Substitutions in a minibinder against Cloacibacterium normanense lysozyme

Target, lysozyme from Cloacibacterium normanense: MDFLTLFFGWMSGIVGVNLLSQAGTIQKPNNIFLCDGRSIPDLTPVLSFLKLWEAWHPYGKDIEGRGKFTTGWGSMNLLRPDGSVIRPVYKGEVWSKETADLQLKYYVENSARKLNRYLVSSGYAVNNKLYYAFLQAAYNMGDGYFDKISFKNIVASCRGVLDLTYCAETYKKYMVSMYKTFRDYNRNNIGLGWSRRILGAYYLIKGIEKSRAVIERELKKAY

Starting binder: MGDMFDPDDTLEEIEAFYKFLELNEEFLKEFNKRHDPSLIFSDPNYEENLKKEAKEFAERKRRE

The predicted pose of the binder on its target:
Amino acid sequence: MDFLTLFFGWMSGIVGVNLLSQAGTIQKPNNIFLCDGRSIPDLTPVLSFLKLWEAWHPYGKDIEGRGKFTTGWGSMNLLRPDGSVIRPVYKGEVWSKETADLQLKYYVENSARKLNRYLVSSGYAVNNKLYYAFLQAAYNMGDGYFDKISFKNIVASCRGVLDLTYCAETYKKYMVSMYKTFRDYNRNNIGLGWSRRILGAYYLIKGIEKSRAVIERELKKAY
Amino acid sequence: MGDMFDPDDTLEEIEAFYKFLELNEEFLKEFNKRHDPSLIFSDPNYEENLKKEAKEFAERKRRE
């Protein structure tokens, strides 16, 4: 109706262009853009990624042996909507999927506010895919991630860069190459769980969806 | 904070991961005294230096 109507282009070109125009009209998923910390982009990609990579935790369990309990999508605390902590998760505490989804959202939105503070104060901007990878990392490592030298080095190296492969390789350089070196230090004590999350984040930055099983198979070939 | 570990991960793997995080930060603090991270793209030796010096650091720490 609002697009190409040429008769013969309809047979081969206009039909194809209409399908592309329809997709663009339906709000085509994610262009690559810079995040400068002035706003929070749509977080659906990182929320979906985290639910894919976190195992469902049916009740509050002390997985790390450190007296902290994890439930839902890997949550260790019950949060207010602003991300502030009400209390730790209790031993045996059960969450609905609805509660777990909201808790994940509250955490990641609060992390996004912290990431934005760093981007504003540094004057740096990073592409949206790397922005999501940083939020994923902060979920796994905790709120102190944005104070880490490794994080700051990746931001400095990738500031203003829209090339997704370049930024994914930079992220991987600081995370995976160091992993191999320290694996030789701790060869019998370092599992594949952390490595697969780093490689998952690498593909998240590249905008390439790969299943967890595919990534695990790639890691096993490398080791 | 979210969960970094799967039910299959052993306690030894979890402790090794936390030790790796500590060593990584110590190493990068030292490395940044000798190397400017803004040069990762323009210094052709940056990646080689990063790998070499990280390995040397890890070997020193292993010997304690």
């Amino acid at each position: 109706m609002d697009f190409l109507t040429l008769f013969f282009g309809w047979m081969s070109g206009i039909v194809g262009v209409n399908l592309l125009s329809q997709a663009g009209t339906i709000q085509k998923p994610n262009n690559i853009f810079l995040c400068d910390g002035r706003s929070i982009p749509d977080l659906t990609p990182v929320l979906s990624f985290l639910k894919l990579w976190e195992a469902w935790h049916p009740y509050g369990k002390d997985i790390e042996g450190r007296g902290k309990f994890t439930t839902g999508w890997g949550s260790m605390n019950l949060l207010r909507p602003d991300g502030s902590v009400i209390r730790p998760v209790y031993k045996g505490e059960v969450w609905s999927k609805e509660t777990a989804d909201l808790q994940l959202k509250y955490y990641v939105e609060n992390s996004a506010r912290k990431l934005n503070r760093y981007l504003v104060s540094s004057g740096y901007a990073v592409n949206n895919k790397l922005y999501y990878a940083f939020l994923q990392a902060a979920y796994n490592m905790g709120d102190g991630y944005f104070d880490k030298i490794s994080f700051k080095n990746i931001v400095a190296s990738c500031r203003g860069v829209l090339d997704l492969t370049y930024c994914a390789e930079t992220y991987k350089k600081y995370m995976v190459s160091m992993y191999k070196t320290f694996r030789d230090y701790n060869r019998n004590n370092i599992g594949l769980g952390w490595s697969r999350r780093i490689l998952g984040a690498y593909y998240l930055i590249k905008g390439i969806e790969k299943s967890r099983a595919v990534i695990e198979r790639e890691l096993k070939k490398a080791y | 904070m979210g969960d970094m570990f799967d039910p299959d991960d052993t306690l030894e793997e979890i402790e090794a991961f936390y030790k790796f995080l500590e060593l990584n930060e110590e190493f990068l603090k030292e490395f940044n005294k000798r190397h400017d991270p803004s040069l990762i793209f323009s210094d052709p030796n940056y990646e080689e230096n990063l790998k070499k010096e990280a390995k040397e650091f890890a070997e020193r720490k292993r010997r304690e």

All structures and binding outcomes here are computed predictions, and none comes from an experiment.

1. The first step applies F20L and L21E to helix 1 of the starting binder, which has no reliable pose from which to read contacts. Predicted affinity increases greatly, making this the current lead. Leu20 rests against target Phe182, Arg183, Asn186 and Ile190, while Glu21 meets target Met141 and Tyr179 and forms a salt bridge with Lys148. That charge pair may help position the helix, though the two substitutions cannot be separated here.

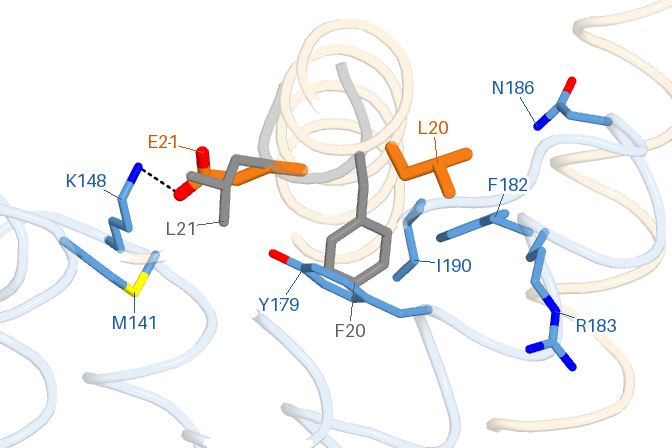
F20L and L21E near target Lys148, Phe182 and Ile190, with old side chains gray, new ones orange and target residues blue. Each close-up shows one of several predicted models, with close polar atoms joined by dashes; the description keeps to bonds found in a majority of the models.

2. E13Q replaces a glutamate that hydrogen-bonds to target Asn189 and touches Ile190 and Gly191, and L20F reverses the substitution beside target Phe182. Predicted affinity increases, and both are kept. Gln13 retains the Ile190 and Gly191 contacts, while Phe20 lies against target Met178, Tyr179, Phe182 and Ile190. The ring may fill this hydrophobic patch better, and Leu20 is evidently not required for a defined pose.

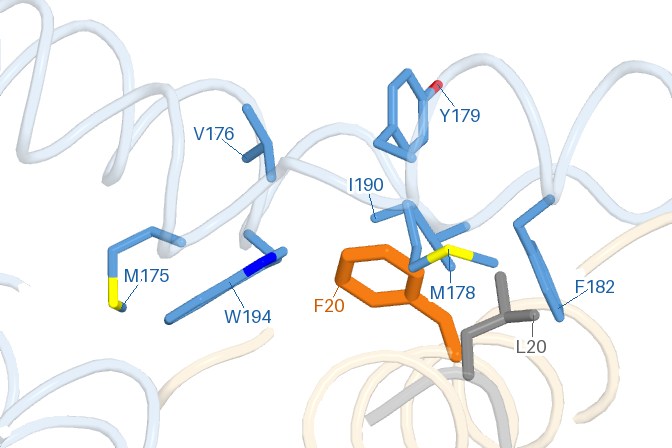
L20F among target Met178, Tyr179, Phe182 and Ile190.

3. N24L changes an asparagine that hydrogen-bonds to target Ser177 and the backbone of Tyr174 and Met178. With an increase in predicted affinity, it joins the current lead. Leu24 contacts target Met178 and Phe182, which also gain contacts from binder Leu50 and Phe27, respectively. Nonpolar packing appears to be worth more here than the lost hydrogen bonds.

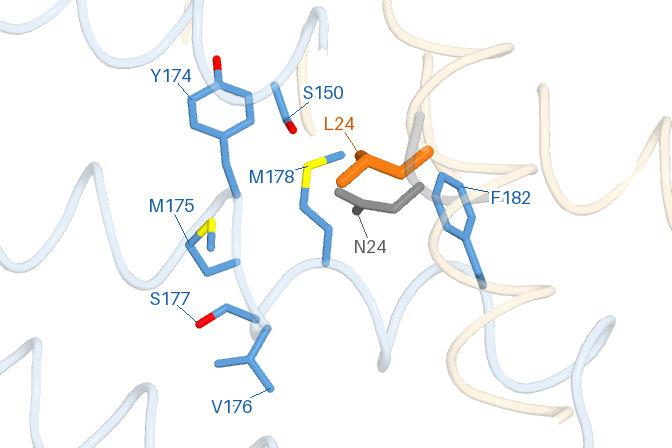
N24L beside target Ser177, Met178 and Phe182.

4. E25D shortens a glutamate that touches target Lys148 and Ile149 and hydrogen-bonds to Ile149 and Ser150. K61A removes a lysine with no consistent target contact. Predicted affinity decreases sharply. Asp25 keeps only the bond to the Ile149 backbone, so insufficient reach is the likely problem.

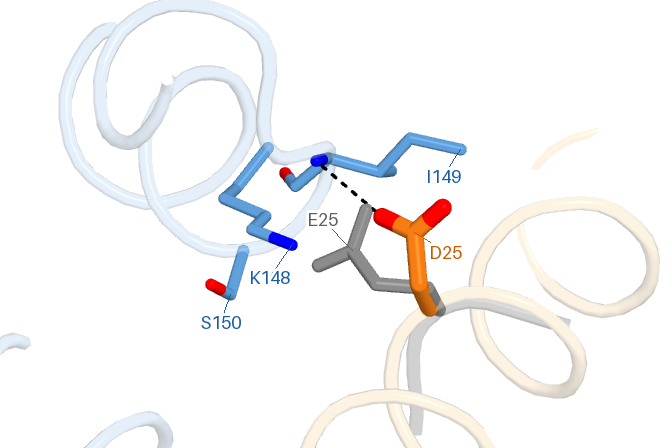
E25D beside target Lys148, Ile149 and Ser150.

5. F5V alters a loop residue grazing target Glu64, Ile190, Gly193 and Arg197, and L28V alters a helix residue seated on target Ile149, Ser150 and Tyr174. The result is a large decrease in predicted affinity. No dependable pose remains. Both side chains shrink and valine suits helices less well, so lost packing or a weaker helix could be responsible.

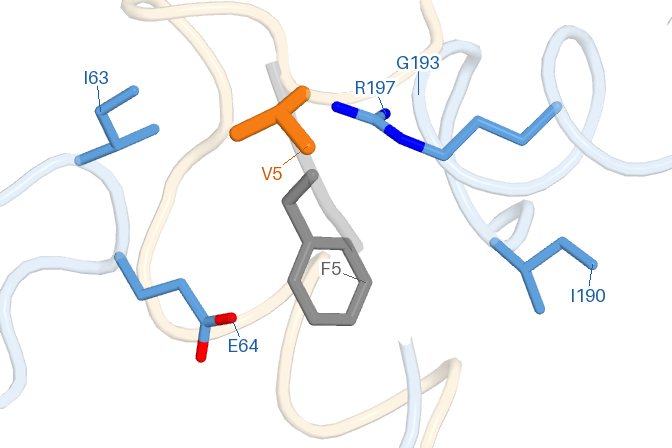
F5V overlaid on the earlier pose, near target Glu64, Ile190 and Arg197.

6. N32T replaces a hydrogen-bond partner of target Asn153, and L50Y replaces a helix 2 leucine touching target Lys173 and Met178. Predicted affinity decreases greatly. Thr32 touches target Ile149 instead, while Tyr50 contacts target Met178 and Thr181 and bonds to the Met178 backbone. Binder Leu24 loses Met178, suggesting that the bulky ring disrupts neighboring packing, although the missing Asn153 bond may also matter.

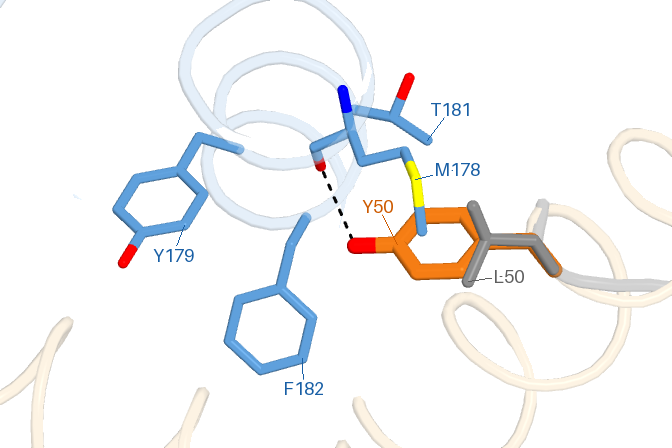
L50Y near target Met178 and Thr181, with the old binder overlaid on the new pose.

7. F41L changes a loop phenylalanine nestled among target Leu6, Trp10, Val161 and Tyr166. This alone brings a steep decrease in predicted affinity. Leu41 reaches only Tyr166, so this hydrophobic cluster probably needs the broader aromatic side chain.

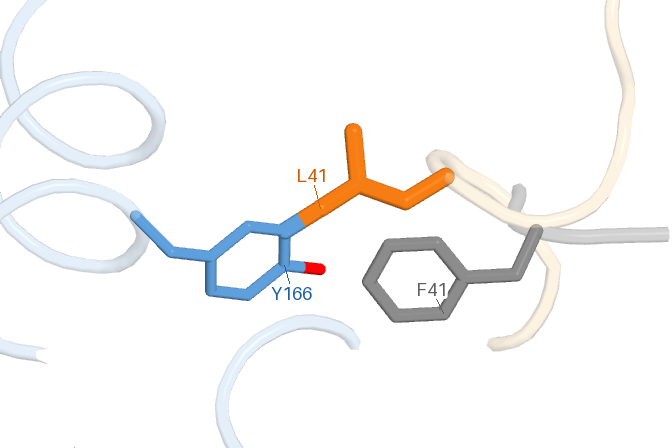
F41L beside target Tyr166, with the old binder overlaid on the new pose.

8. A16G removes a methyl group lying against target Asn188 and Ile190, while E47Q neutralizes the salt-bridge partner of target Lys173. Predicted affinity decreases. Gly16 makes only faint contact, and Gln47 holds Lys173 through a hydrogen bond. Weaker electrostatics and glycine's flexibility within a helix are both plausible costs.

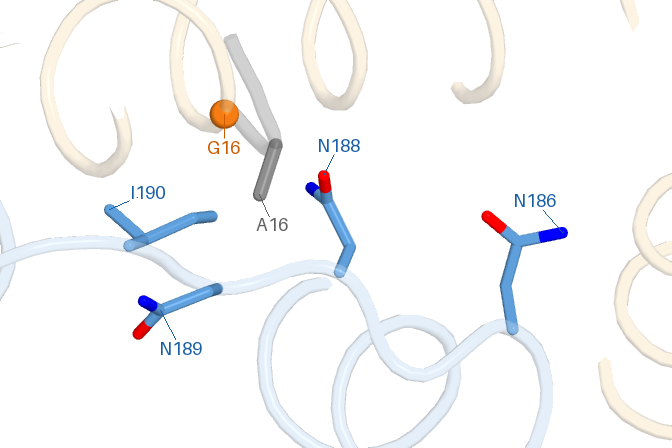
A16G near target Asn188, Asn189 and Ile190.

9. This step combines D3S and L24T. Binder Asp3 bonds to target Thr70, Asn140 and Arg197 but sits near the like-charged Glu64, and Leu24 covers target Met178 and Phe182. A large decrease in predicted affinity follows. Ser3 keeps its backbone bonds to Asn140 and Arg197 and trades Thr70 for a bond to Glu64. Thr24 keeps leucine's partners, so the contacts alone explain little, but a small polar residue probably suits that greasy surface poorly.

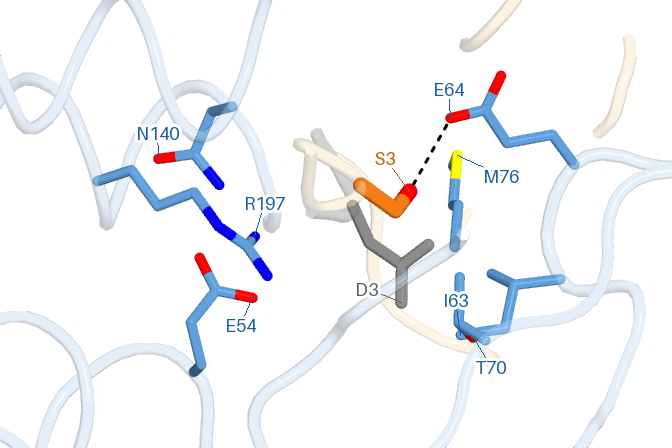
D3S near target Glu64, Thr70, Asn140 and Arg197.

10. M4I changes a methionine that touches target Asn140, Met141 and Trp194 and pairs with the Trp194 backbone. D9N changes an aspartate bonded to the backbone of target Leu192 and Gly193. Predicted affinity decreases sharply, and the binder's placement becomes uncertain. Branching at position 4 or a weaker acceptor at position 9 might unsettle the binder's N-terminal loop.

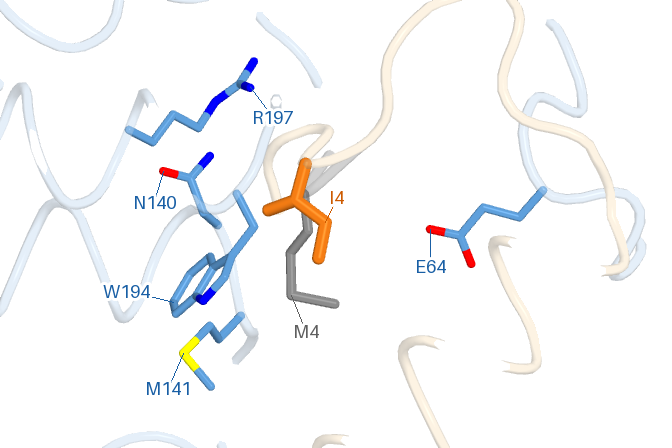
M4I near target Asn140, Met141 and Trp194.

11. A16L enlarges the alanine beside target Asn188 and Ile190, and F20L removes the ring lying on target Met178, Tyr179 and Phe182. Together they greatly decrease predicted affinity. Leu16 touches only Asn188, and Leu20 exchanges Met178 for target Arg183. This agrees with step 2 in suggesting a preference for phenylalanine, though neither step isolates it.

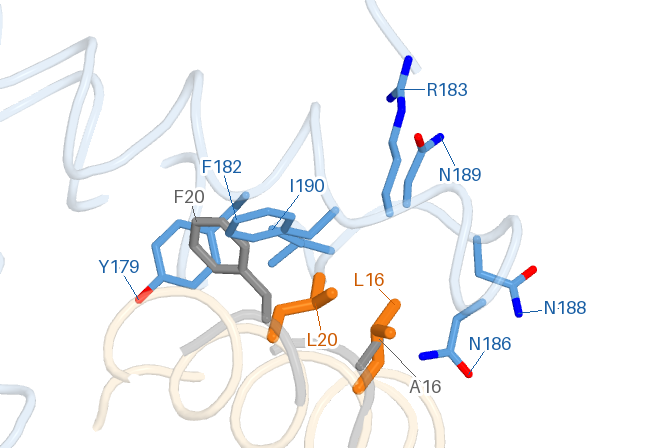
F20L and A16L near target Tyr179, Phe182, Arg183 and Asn188.

12. L28M and K29I alter neighbors that both rest on target Ile149, with Leu28 also reaching Ser150 and Tyr174. Predicted affinity decreases steeply. Without a trustworthy pose, contacts cannot explain why, but the parallel with step 5 hints that leucine's shape matters at position 28.

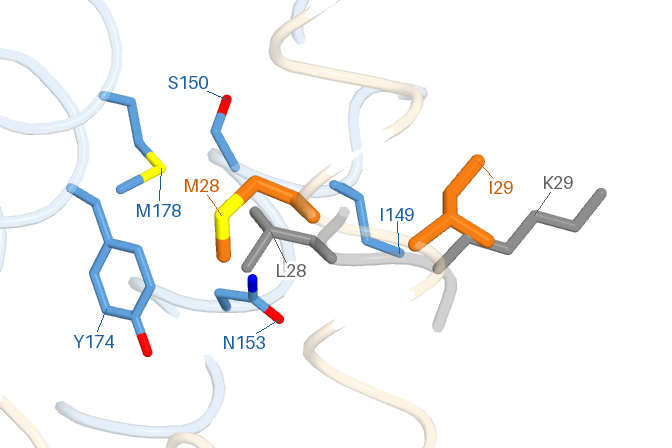
L28M and K29I near target Ile149, Ser150 and Tyr174.

13. E21L replaces the glutamate paired with target Lys148, and A54Y enlarges an alanine that skims target Met178, Thr181 and Phe182. The decrease in predicted affinity is large. As with the starting binder, which also has Leu21, no clear pose emerges. Leucine may be unsuitable beside Lys148, or tyrosine may crowd the interface.

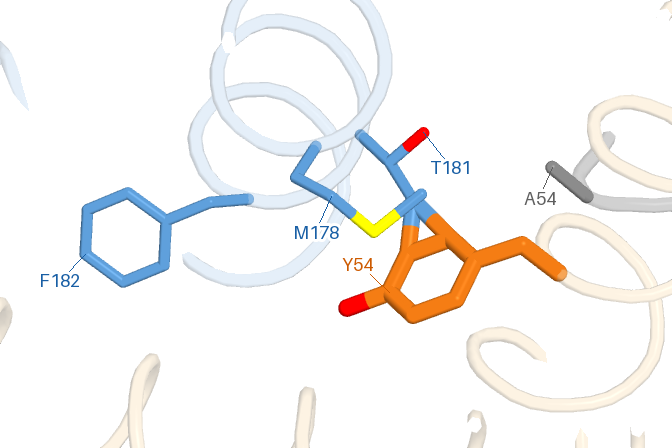
A54Y near target Met178, Thr181 and Phe182.

14. D3S again replaces the aspartate near target Glu64, now with E21Q at the salt bridge to target Lys148. Predicted affinity increases, and this becomes the current lead. Ser3 preserves its backbone bonds to target Asn140 and Arg197, while Gln21 lightly brushes target Met141, Lys148 and Trp194. Relief of charge repulsion is a plausible reason. The salt bridge appears dispensable, and L24T becomes the likelier culprit in step 9.

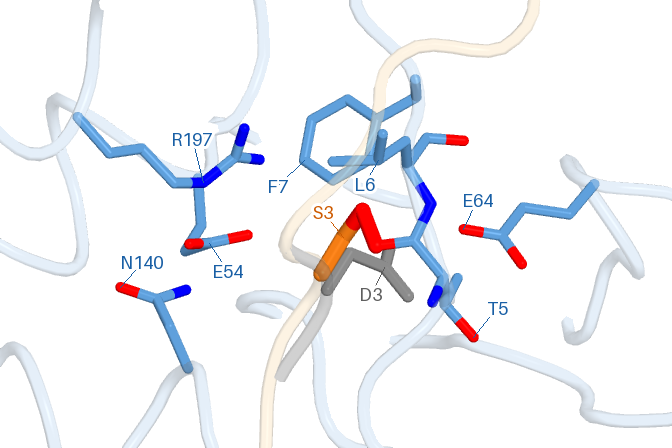
D3S near target Glu64, Asn140 and Arg197.

15. F5L changes the ring now resting on target Glu64, and A58N changes an alanine against target Thr181 and Phe182. Predicted affinity decreases greatly, leaving no reliable pose. The cause could be either the lost ring or a larger polar group pressed against Phe182.

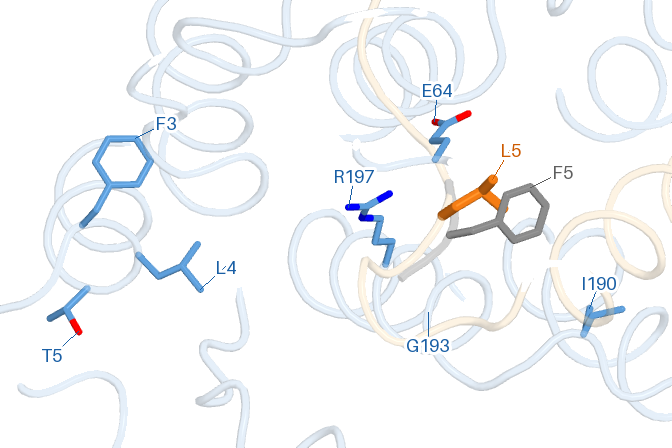
F5L near target Glu64, Ile190 and Arg197.

16. F5M revisits the contact with target Glu64, while E47P replaces the partner of target Lys173. There is a sharp decrease in predicted affinity. Met5 still touches Glu64 and Pro47 meets target Tyr174, but the pose shifts, separating binder Met4 from target Trp194 and breaking binder Ser3's bond to target Asn140. Proline may distort helix 2 besides removing the salt bridge, though F5M could contribute.

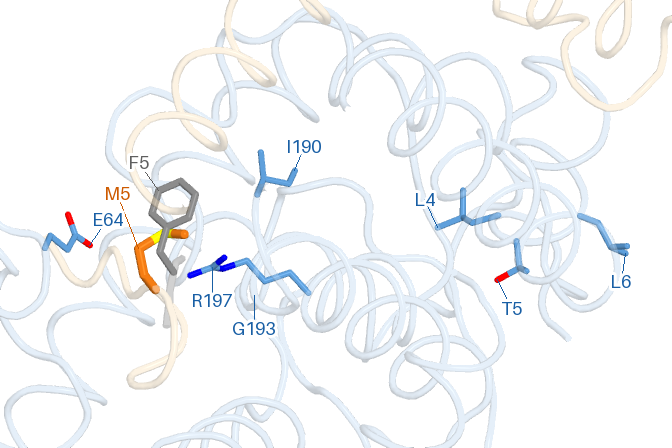
F5M near target Glu64, Gly193 and Arg197.

17. R62Q changes an arginine whose backbone bonds to target Tyr185. Predicted affinity is essentially unchanged, so the current lead stays. Gln62 has no persistent target contact, suggesting that this position contributes little.

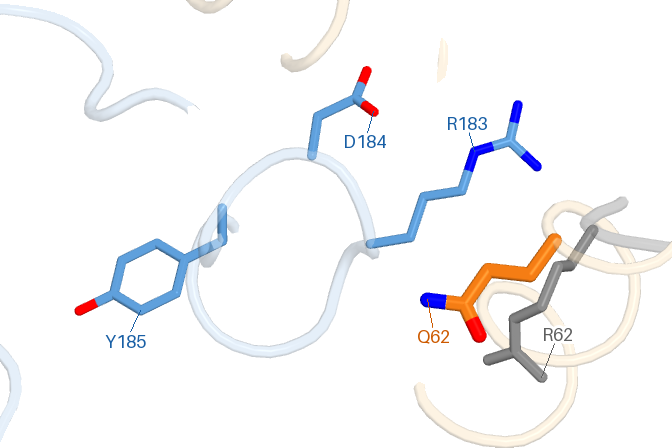
R62Q near target Arg183, Asp184 and Tyr185.

The best design comes from step 14. It differs from the start by D3S, E13Q, L21Q and N24L and has far higher predicted affinity: MGSMFDPDDTLEQIEAFYKFQELLEEFLKEFNKRHDPSLIFSDPNYEENLKKEAKEFAERKRRE

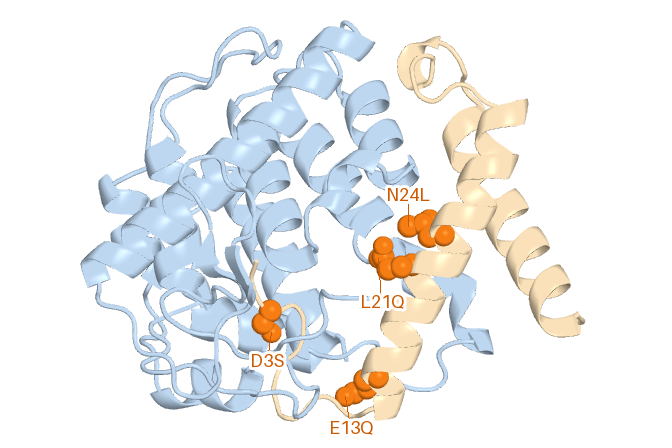
The final complex, with the target pale blue, the binder pale orange and side chains that differ from the start as orange spheres.

The predictions favor hydrophobic coverage of target Met178 and Phe182, with leucine at binder position 24 and probably phenylalanine at 20, plus binder Phe41 against target Val161 and Tyr166. Positions 24 and 41 have the cleanest evidence, since each is changed alone.

Paired substitutions more tentatively favor keeping binder Met4, Phe5 and Asp9 in the N-terminal loop, Glu25 and Leu28 against target Ile149 and Ser150, and binder Glu47 opposite target Lys173. Neutral polar residues at binder positions 3 and 21 do well together. The predictions argue against polar residues at 24, shorter side chains at 25 or 41, added bulk at 16, 50, 54 or 58, and glycine or proline at the helical positions tested.